Designing a minibinder against phosphoribosylglycinamide formyltransferase-1

How can a small helical protein cover a surface where oily and charged groups sit side by side? Burying the first is favorable, while stripping water from the second has a cost. That was the problem at this site on phosphoribosylglycinamide formyltransferase-1. All structures and binding outcomes described here came from computation, not measurement.

The target sequence: MTNEQRAEALIQKYGFDFKKISKEEIRLLIKTEITHFQEGSSEYLRLLCGYLYCIGDISDVSLIERAKYDLNMDVGCMIDQEWIDSLKNGGIEDEYVRTRDEIIKSFIFYYKDFKAEDYEMYL

The starting binder, 80 residues long: HKNPKMFIKKLDKYIVFFKKETSKVKKVDEELAKKMDESIQVLEDVFNKIKDKITDEDREIVKAKINELKQIVKDFKKRG

Folding the sequences together gives this model.
Amino acid sequence: MTNEQRAEALIQKYGFDFKKISKEEIRLLIKTEITHFQEGSSEYLRLLCGYLYCIGDISDVSLIERAKYDLNMDVGCMIDQEWIDSLKNGGIEDEYVRTRDEIIKSFIFYYKDFKAEDYEMYL
Amino acid sequence: HKNPKMFIKKLDKYIVFFKKETSKVKKVDEELAKKMDESIQVLEDVFNKIKDKITDEDREIVKAKINELKQIVKDFKKRG
């Protein structure tokens, strides 16, 4: 499966009911990806980090930071610094950080119509 | 035939990222920052053009400029 196919499958499994998502499972999947990143798009790892953001546990800041900064520039571009900043500040709005609710809505908007068959690896 | 909406969303995130990197470079190398700004402007021009349709030429332009910007950022980070 491509990374975008893995992302689509996970969206089909969990949807956007963040209360029913196992954060322990998501953490394990992220740690696995950091150790053995599958060559290709960032979409699977991005989705996983976005799920942790939307669950909203501040203890996950360091794991999201590792995913964003320790792999490659494409992953780094696609994992939003705003997710990290919002978690660190407890969802405080500022000049460059939207409210938590707006960030969650943006995450849902990005993935709600996501289809691996429509994906273009190279922008 | 490909749906350009995801391509446009991704391009936006790359532009935002490279603008932030350019600001860092500008503090120590204005000439290099100017080169980065020129490449980012090409990306922005494509971004604004392709609201509903993207050509293969547009894809190759974006790919080339993103790869150019990636290399500049990598080389800059090795300097210090």

Helices 1 and 3 of the binder faced the target. Each variant was made by mutating the working design, meaning the best binder so far, and was compared with it.

1. The first variant combined K2N and K9W. The binder's loop residue Lys2 had rested on target Glu120, while Lys9, in helix 1, had touched Phe109 and Tyr110 and hydrogen-bonded to the Phe109 backbone. The variant ranked about level and was not kept. Asn2 grazed target Met121, and Trp9 lay against Arg46, Met78 and Tyr110, so new packing may have offset lost contacts.

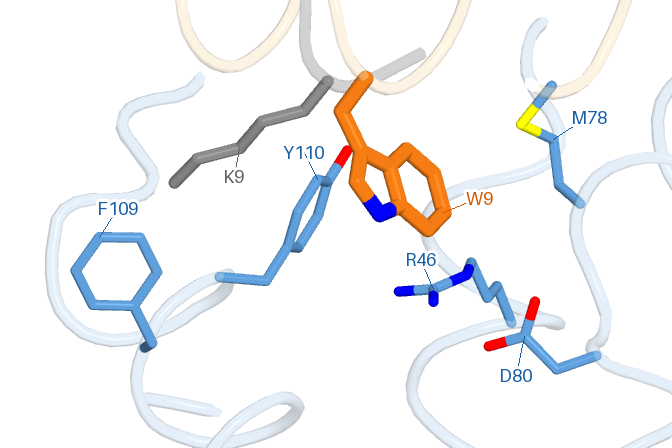
K9W is shown near target Arg46, Met78, Phe109 and Tyr110, with the old side chain gray, the new one orange and target residues blue. These views use one predicted model apiece and draw its polar contacts as dashes; the discussion ignores those that don't recur across predictions.

2. K13M replaced a helix 1 lysine that touched target Met78 and formed a salt bridge with Asp80, close to the like charge of Arg46. It underperformed in silico. Methionine kept only the Met78 contact, and binder Lys70 lost its bridge to target Asp74. The bridges were probably worth more than relief from repulsion.

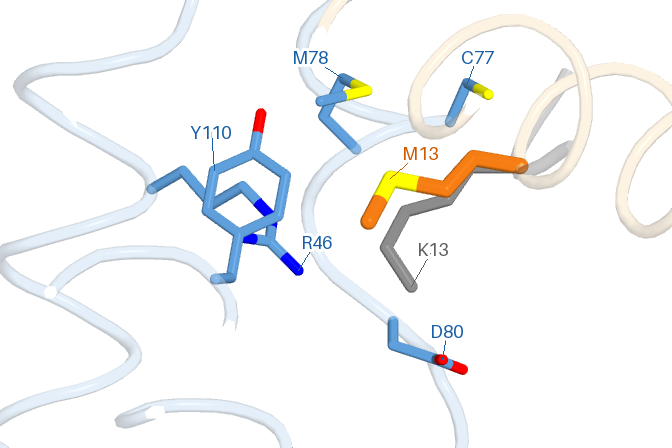
K13M is shown beside target Arg46, Met78 and Asp80.

3. I66L and K70Y changed helix 3, where Ile66 had touched target Leu123, and Lys70 had lain on Met73 while pairing with Asp74. This variant ranked lower. The binder shifted, with Leu66 on target Met73 and Tyr70 on Met73, Gly76 and Cys77. The missing charge pair may have mattered, though the two mutations were not separated.

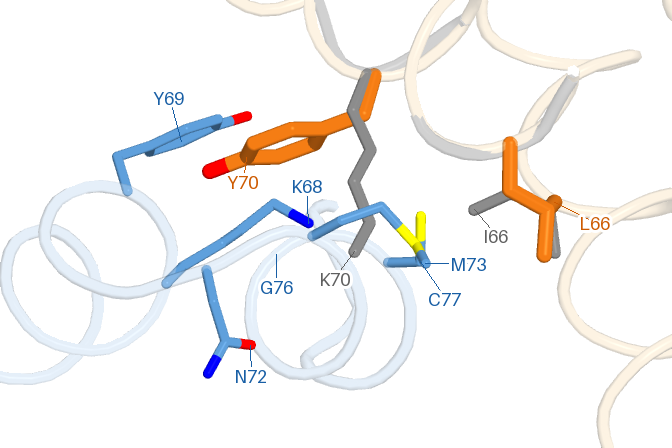
K70Y and I66L appear near target Met73, Gly76 and Cys77, with the old binder laid onto the new pose.

4. V73Y enlarged a helix 3 valine that sat against target Met73. The result was inferior by the score. Tyrosine reached no new partner, and binder Lys70 lost its bridge to target Asp74, suggesting that the ring disturbed its neighbor.

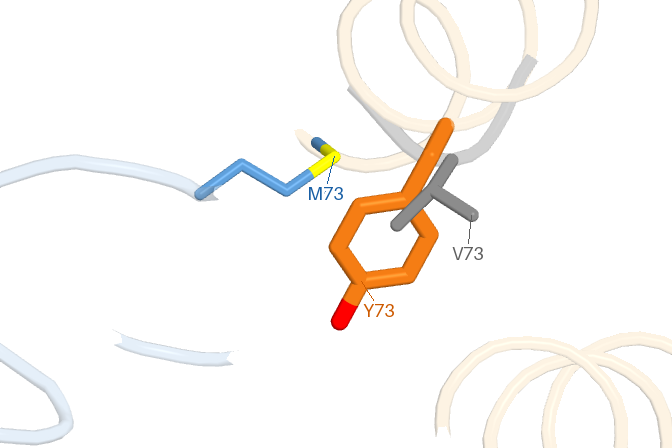
V73Y is shown against target Met73.

5. K20Y replaced a helix 1 lysine that only brushed target Gln81. It outperformed the working design by a wide margin in silico and was carried forward. Tyr20 settled against Gln81, and its flat ring probably covered that side chain better than a flexible lysine could.

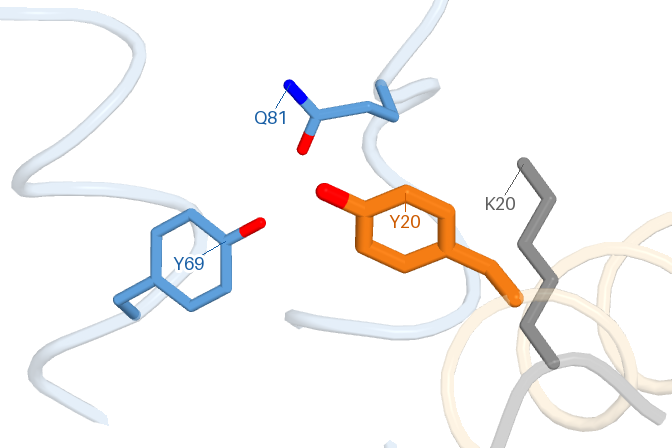
K20Y is shown with target Tyr69 and Gln81.

6. V73W returned to the binder valine resting on target Met73. The variant ranked far lower. Tryptophan still touched only Met73, and the bridge from binder Lys70 to target Asp74 broke again. As with tyrosine, bulk seemed to be the trouble.

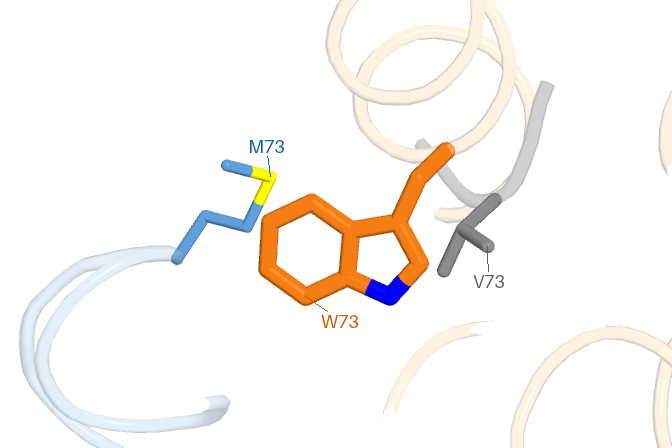
V73W is shown against target Met73.

7. V42A and F47L trimmed two helix 2 residues, neither in lasting contact with the target. The pair was superior by the score and joined K20Y in the working design. The new residues also stayed off the target, though binder Lys10 gained a hydrogen bond to the target's Glu120 backbone. Internal repacking was possible, but direct contacts did not explain the gain.

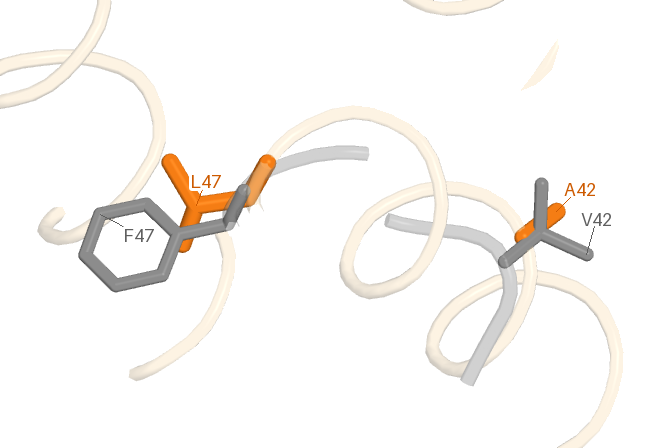
V42A and F47L are shown with no target residue near enough to draw.

8. Y14D and I66W came next. Tyr14, in helix 1, had hydrogen-bonded to target Asp74 and nestled among Cys77, Met78 and Leu123, the last also touched by binder Ile66. The variant underperformed heavily in silico. Asp14 hydrogen-bonded to target Tyr122 but sat near Asp74, while Trp66 spread across Met73, Asp74, Cys77, Tyr122 and Leu123. Charge repulsion and the lost ring plausibly outweighed that extra packing.

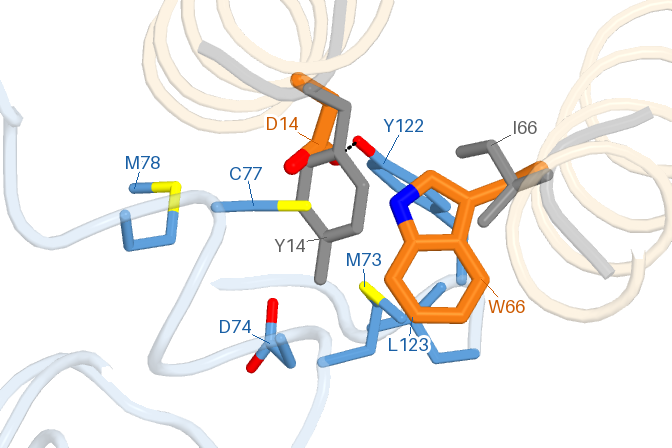
Y14D and I66W are shown among target Met73, Asp74, Cys77, Tyr122 and Leu123.

9. F17D was paired with E60Q. Phe17, in helix 1, had covered target Met73, Gly76 and Cys77, whereas Glu60, in helix 3, had no regular target partner. This design was far inferior by the score. Asp17 kept Cys77 and formed a salt bridge with target Lys68, and Gln60 remained off the interface. The new bridge probably could not repay the loss of nonpolar cover.

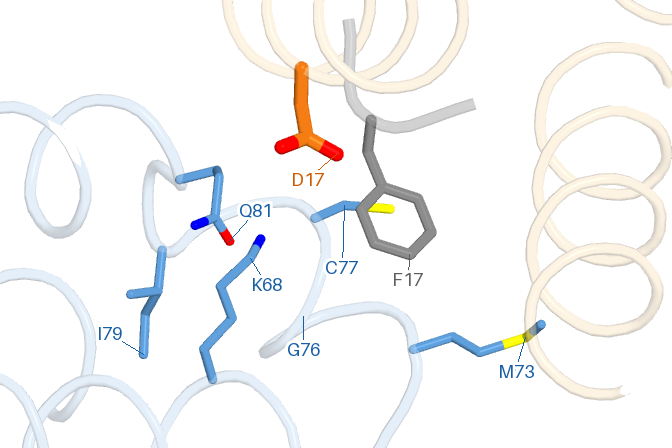
F17D is shown near target Lys68, Met73, Gly76 and Cys77.

10. K10Y and K70W made two lysines aromatic. Lys10, in helix 1, had lain along target Met78, Tyr119 and Leu123, hydrogen-bonding to Tyr119 and the Glu120 and Leu123 backbones; Lys70 had engaged Met73 and Asp74. The variant ranked much lower. In a shifted pose, Tyr10 hydrogen-bonded to target Glu43, and Trp70 met Tyr69, Met73 and Gly76. Neither reproduced its lysine's polar contacts, a likely reason for the drop.

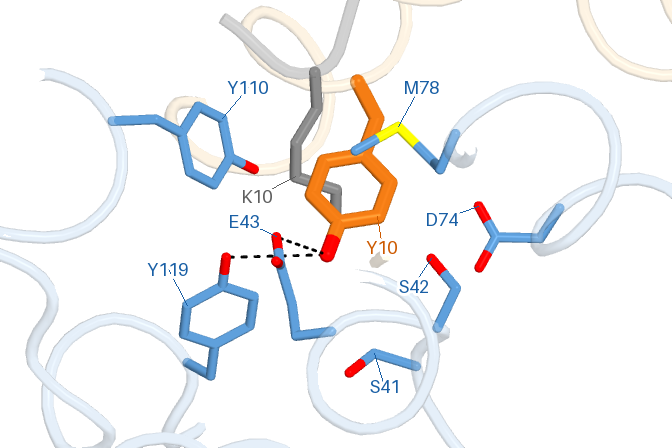
K10Y is shown among target Glu43, Asp74, Met78 and Tyr119.

11. Y14L altered only the binder tyrosine that bonded to target Asp74 and touched Cys77, Met78 and Leu123. In silico, it underperformed greatly. Leucine retained Met78 and Leu123 but lost Asp74 and Cys77. Hydrophobicity alone apparently could not replace the ring's reach and its hydroxyl.

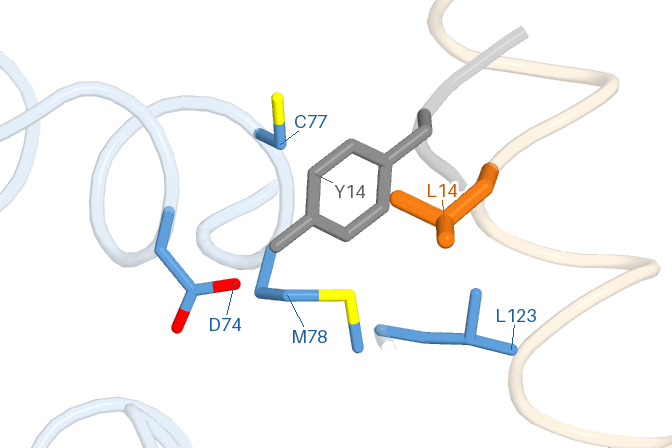
Y14L is shown with target Asp74, Cys77, Met78 and Leu123.

12. K13Y and Y20Q replaced the lysine paired with target Asp80 and the tyrosine resting on Gln81. The combination ranked far lower. Tyr13 hydrogen-bonded to target Arg46 and Asp80, while Gln20 found no stable partner. Giving up the salt bridge and the Gln81 packing could both have contributed.

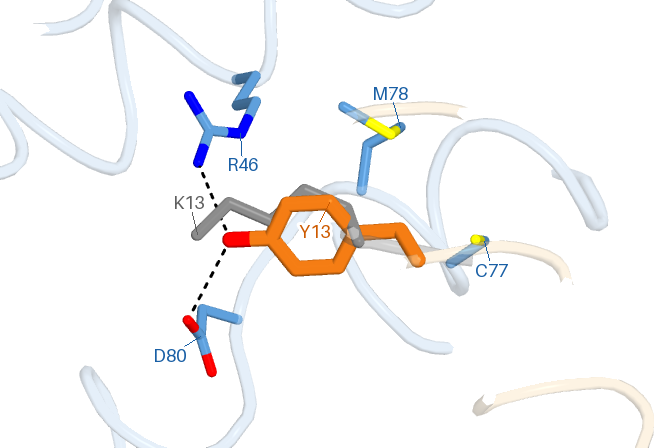
K13Y is shown beside target Arg46, Met78 and Asp80.

13. K70L changed only the helix 3 lysine that lay on target Met73 and bridged to Asp74. By the score, it was greatly inferior. Leucine preserved the Met73 contact, which pointed to the charge as the missing ingredient. Binder Lys10 paired with Asp74 instead but lost its bond to the target's Glu120 backbone, apparently a poor exchange.

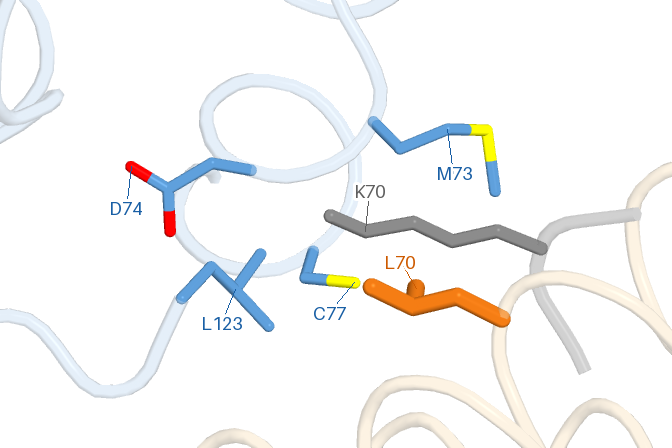
K70L is shown near target Met73 and Asp74.

14. Y14L appeared again, now with K74W. Tyr14 had contacted target Asp74, Cys77, Met78 and Leu123, and binder Lys74, in helix 3, had just skimmed Met73. The variant ranked much lower. Trp74 leaned on target Asn72 and Met73, but Leu14 held only Met78. Given the result for Y14L alone, losing the tyrosine was probably explanation enough.

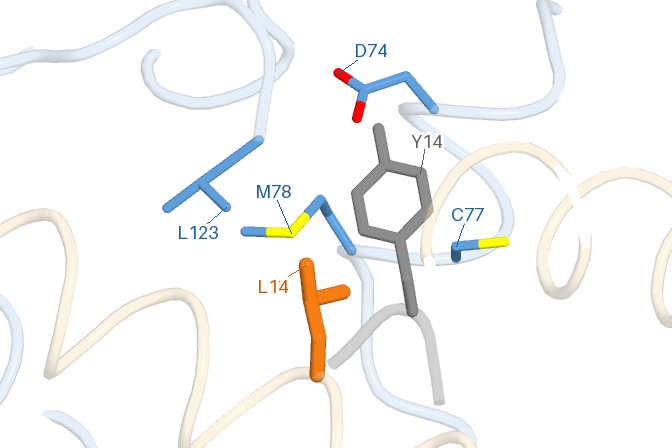
This variant's Y14L is shown among target Asp74, Cys77, Met78 and Leu123.

15. K2T and K70M replaced a loop lysine in glancing contact with target Glu120 and the lysine that engaged Met73 and Asp74. Together they underperformed sharply in silico. Thr2 made no lasting contact, and Met70 touched target Met73 and Cys77. Once more, a neutral residue at binder position 70 seemed unable to make up for the salt bridge.

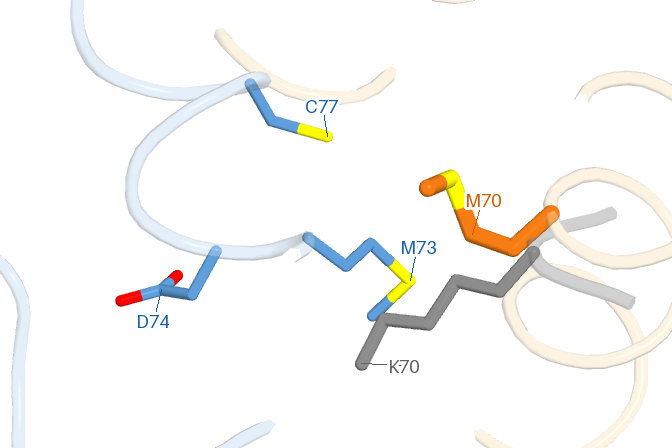
K70M is shown with target Met73, Asp74 and Cys77.

16. K9G and K10M changed neighboring lysines, the first hydrogen-bonded to target Phe109 and the second to Tyr119, Glu120 and Leu123. The outcome was far inferior by the score. Gly9 had no steady partner, and Met10 touched only target Met78. The lost hydrogen bonds were a likely cause, and glycine may also have loosened the helix.

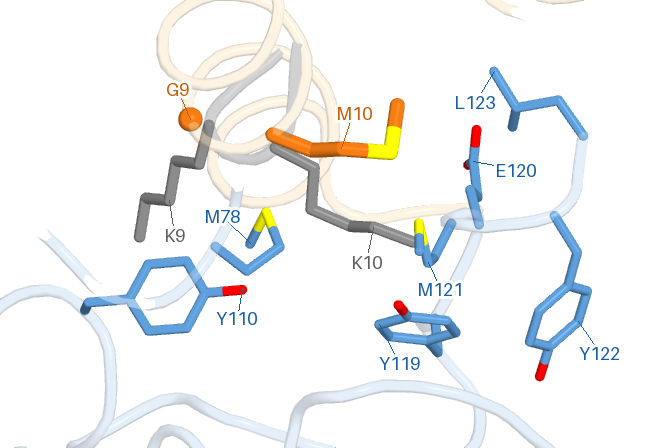
K10M and K9G are shown near target Met78, Tyr110, Tyr119, Glu120 and Leu123.

17. K13Q and R59Y replaced two salt-bridging residues: Lys13 had paired with target Asp80, and Arg59, in helix 3, with Glu120 while touching Tyr122. The variant ranked far lower. Gln13 hydrogen-bonded to Asp80, and Tyr59 met target Met121 and bonded to the Tyr122 backbone. Neutral hydrogen bonds appeared to be poor substitutes for charge pairs, though each mutation's share was unknown.

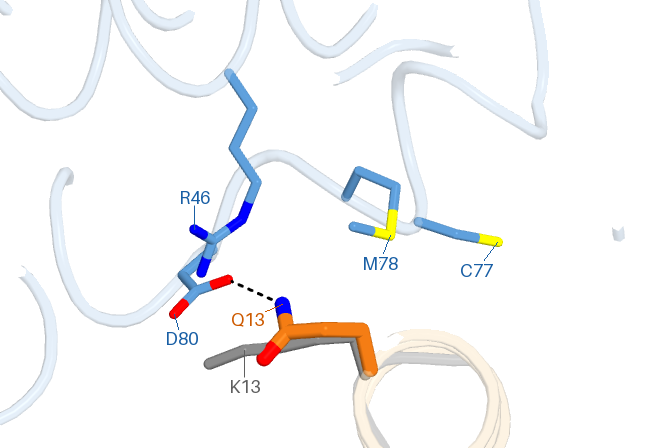
K13Q is shown beside target Arg46, Met78 and Asp80.

The best design overall was variant 7, carrying K20Y, V42A and F47L. It ranked far higher than the start, and its interface was predicted with confidence.

Its sequence: HKNPKMFIKKLDKYIVFFKYETSKVKKVDEELAKKMDESIQALEDVLNKIKDKITDEDREIVKAKINELKQIVKDFKKRG

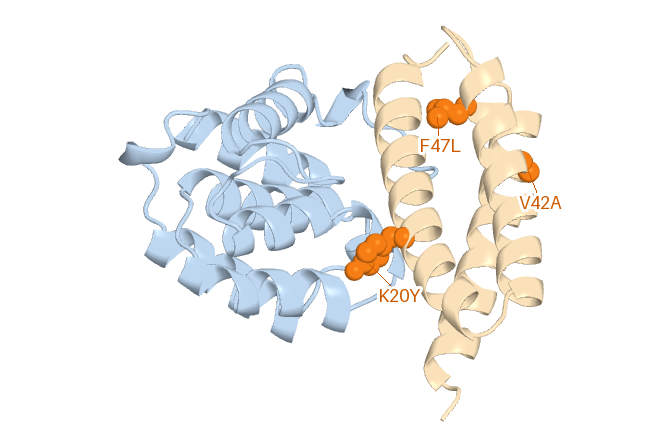
The final complex is shown with the target pale blue, the binder pale orange and the side chains that differ from the start as orange spheres.

So what did this target want? The predictions favored a nonpolar center over target Met73, Cys77 and Met78, supplied by binder Tyr14, Phe17 and Phe18, with the tyrosine also bonding to target Asp74. Binder Met6, Phe7 and Ile66 added packing toward the target's C-terminal end, and a tyrosine at binder position 20 was favored beside target Gln81.

Around that center, they favored positive side chains on the binder: Lys70 for target Asp74, Lys13 for Asp80 and, less certainly, Arg59 for Glu120 and Lys10 for hydrogen bonds to the terminal loop. The smaller helix 2 residues were favored as a pair. The predictions argued against neutralizing those charges, placing acids in the center or putting large rings at binder position 73. Extra contacts generally did not pay when they cost an existing salt bridge or hydrogen bond.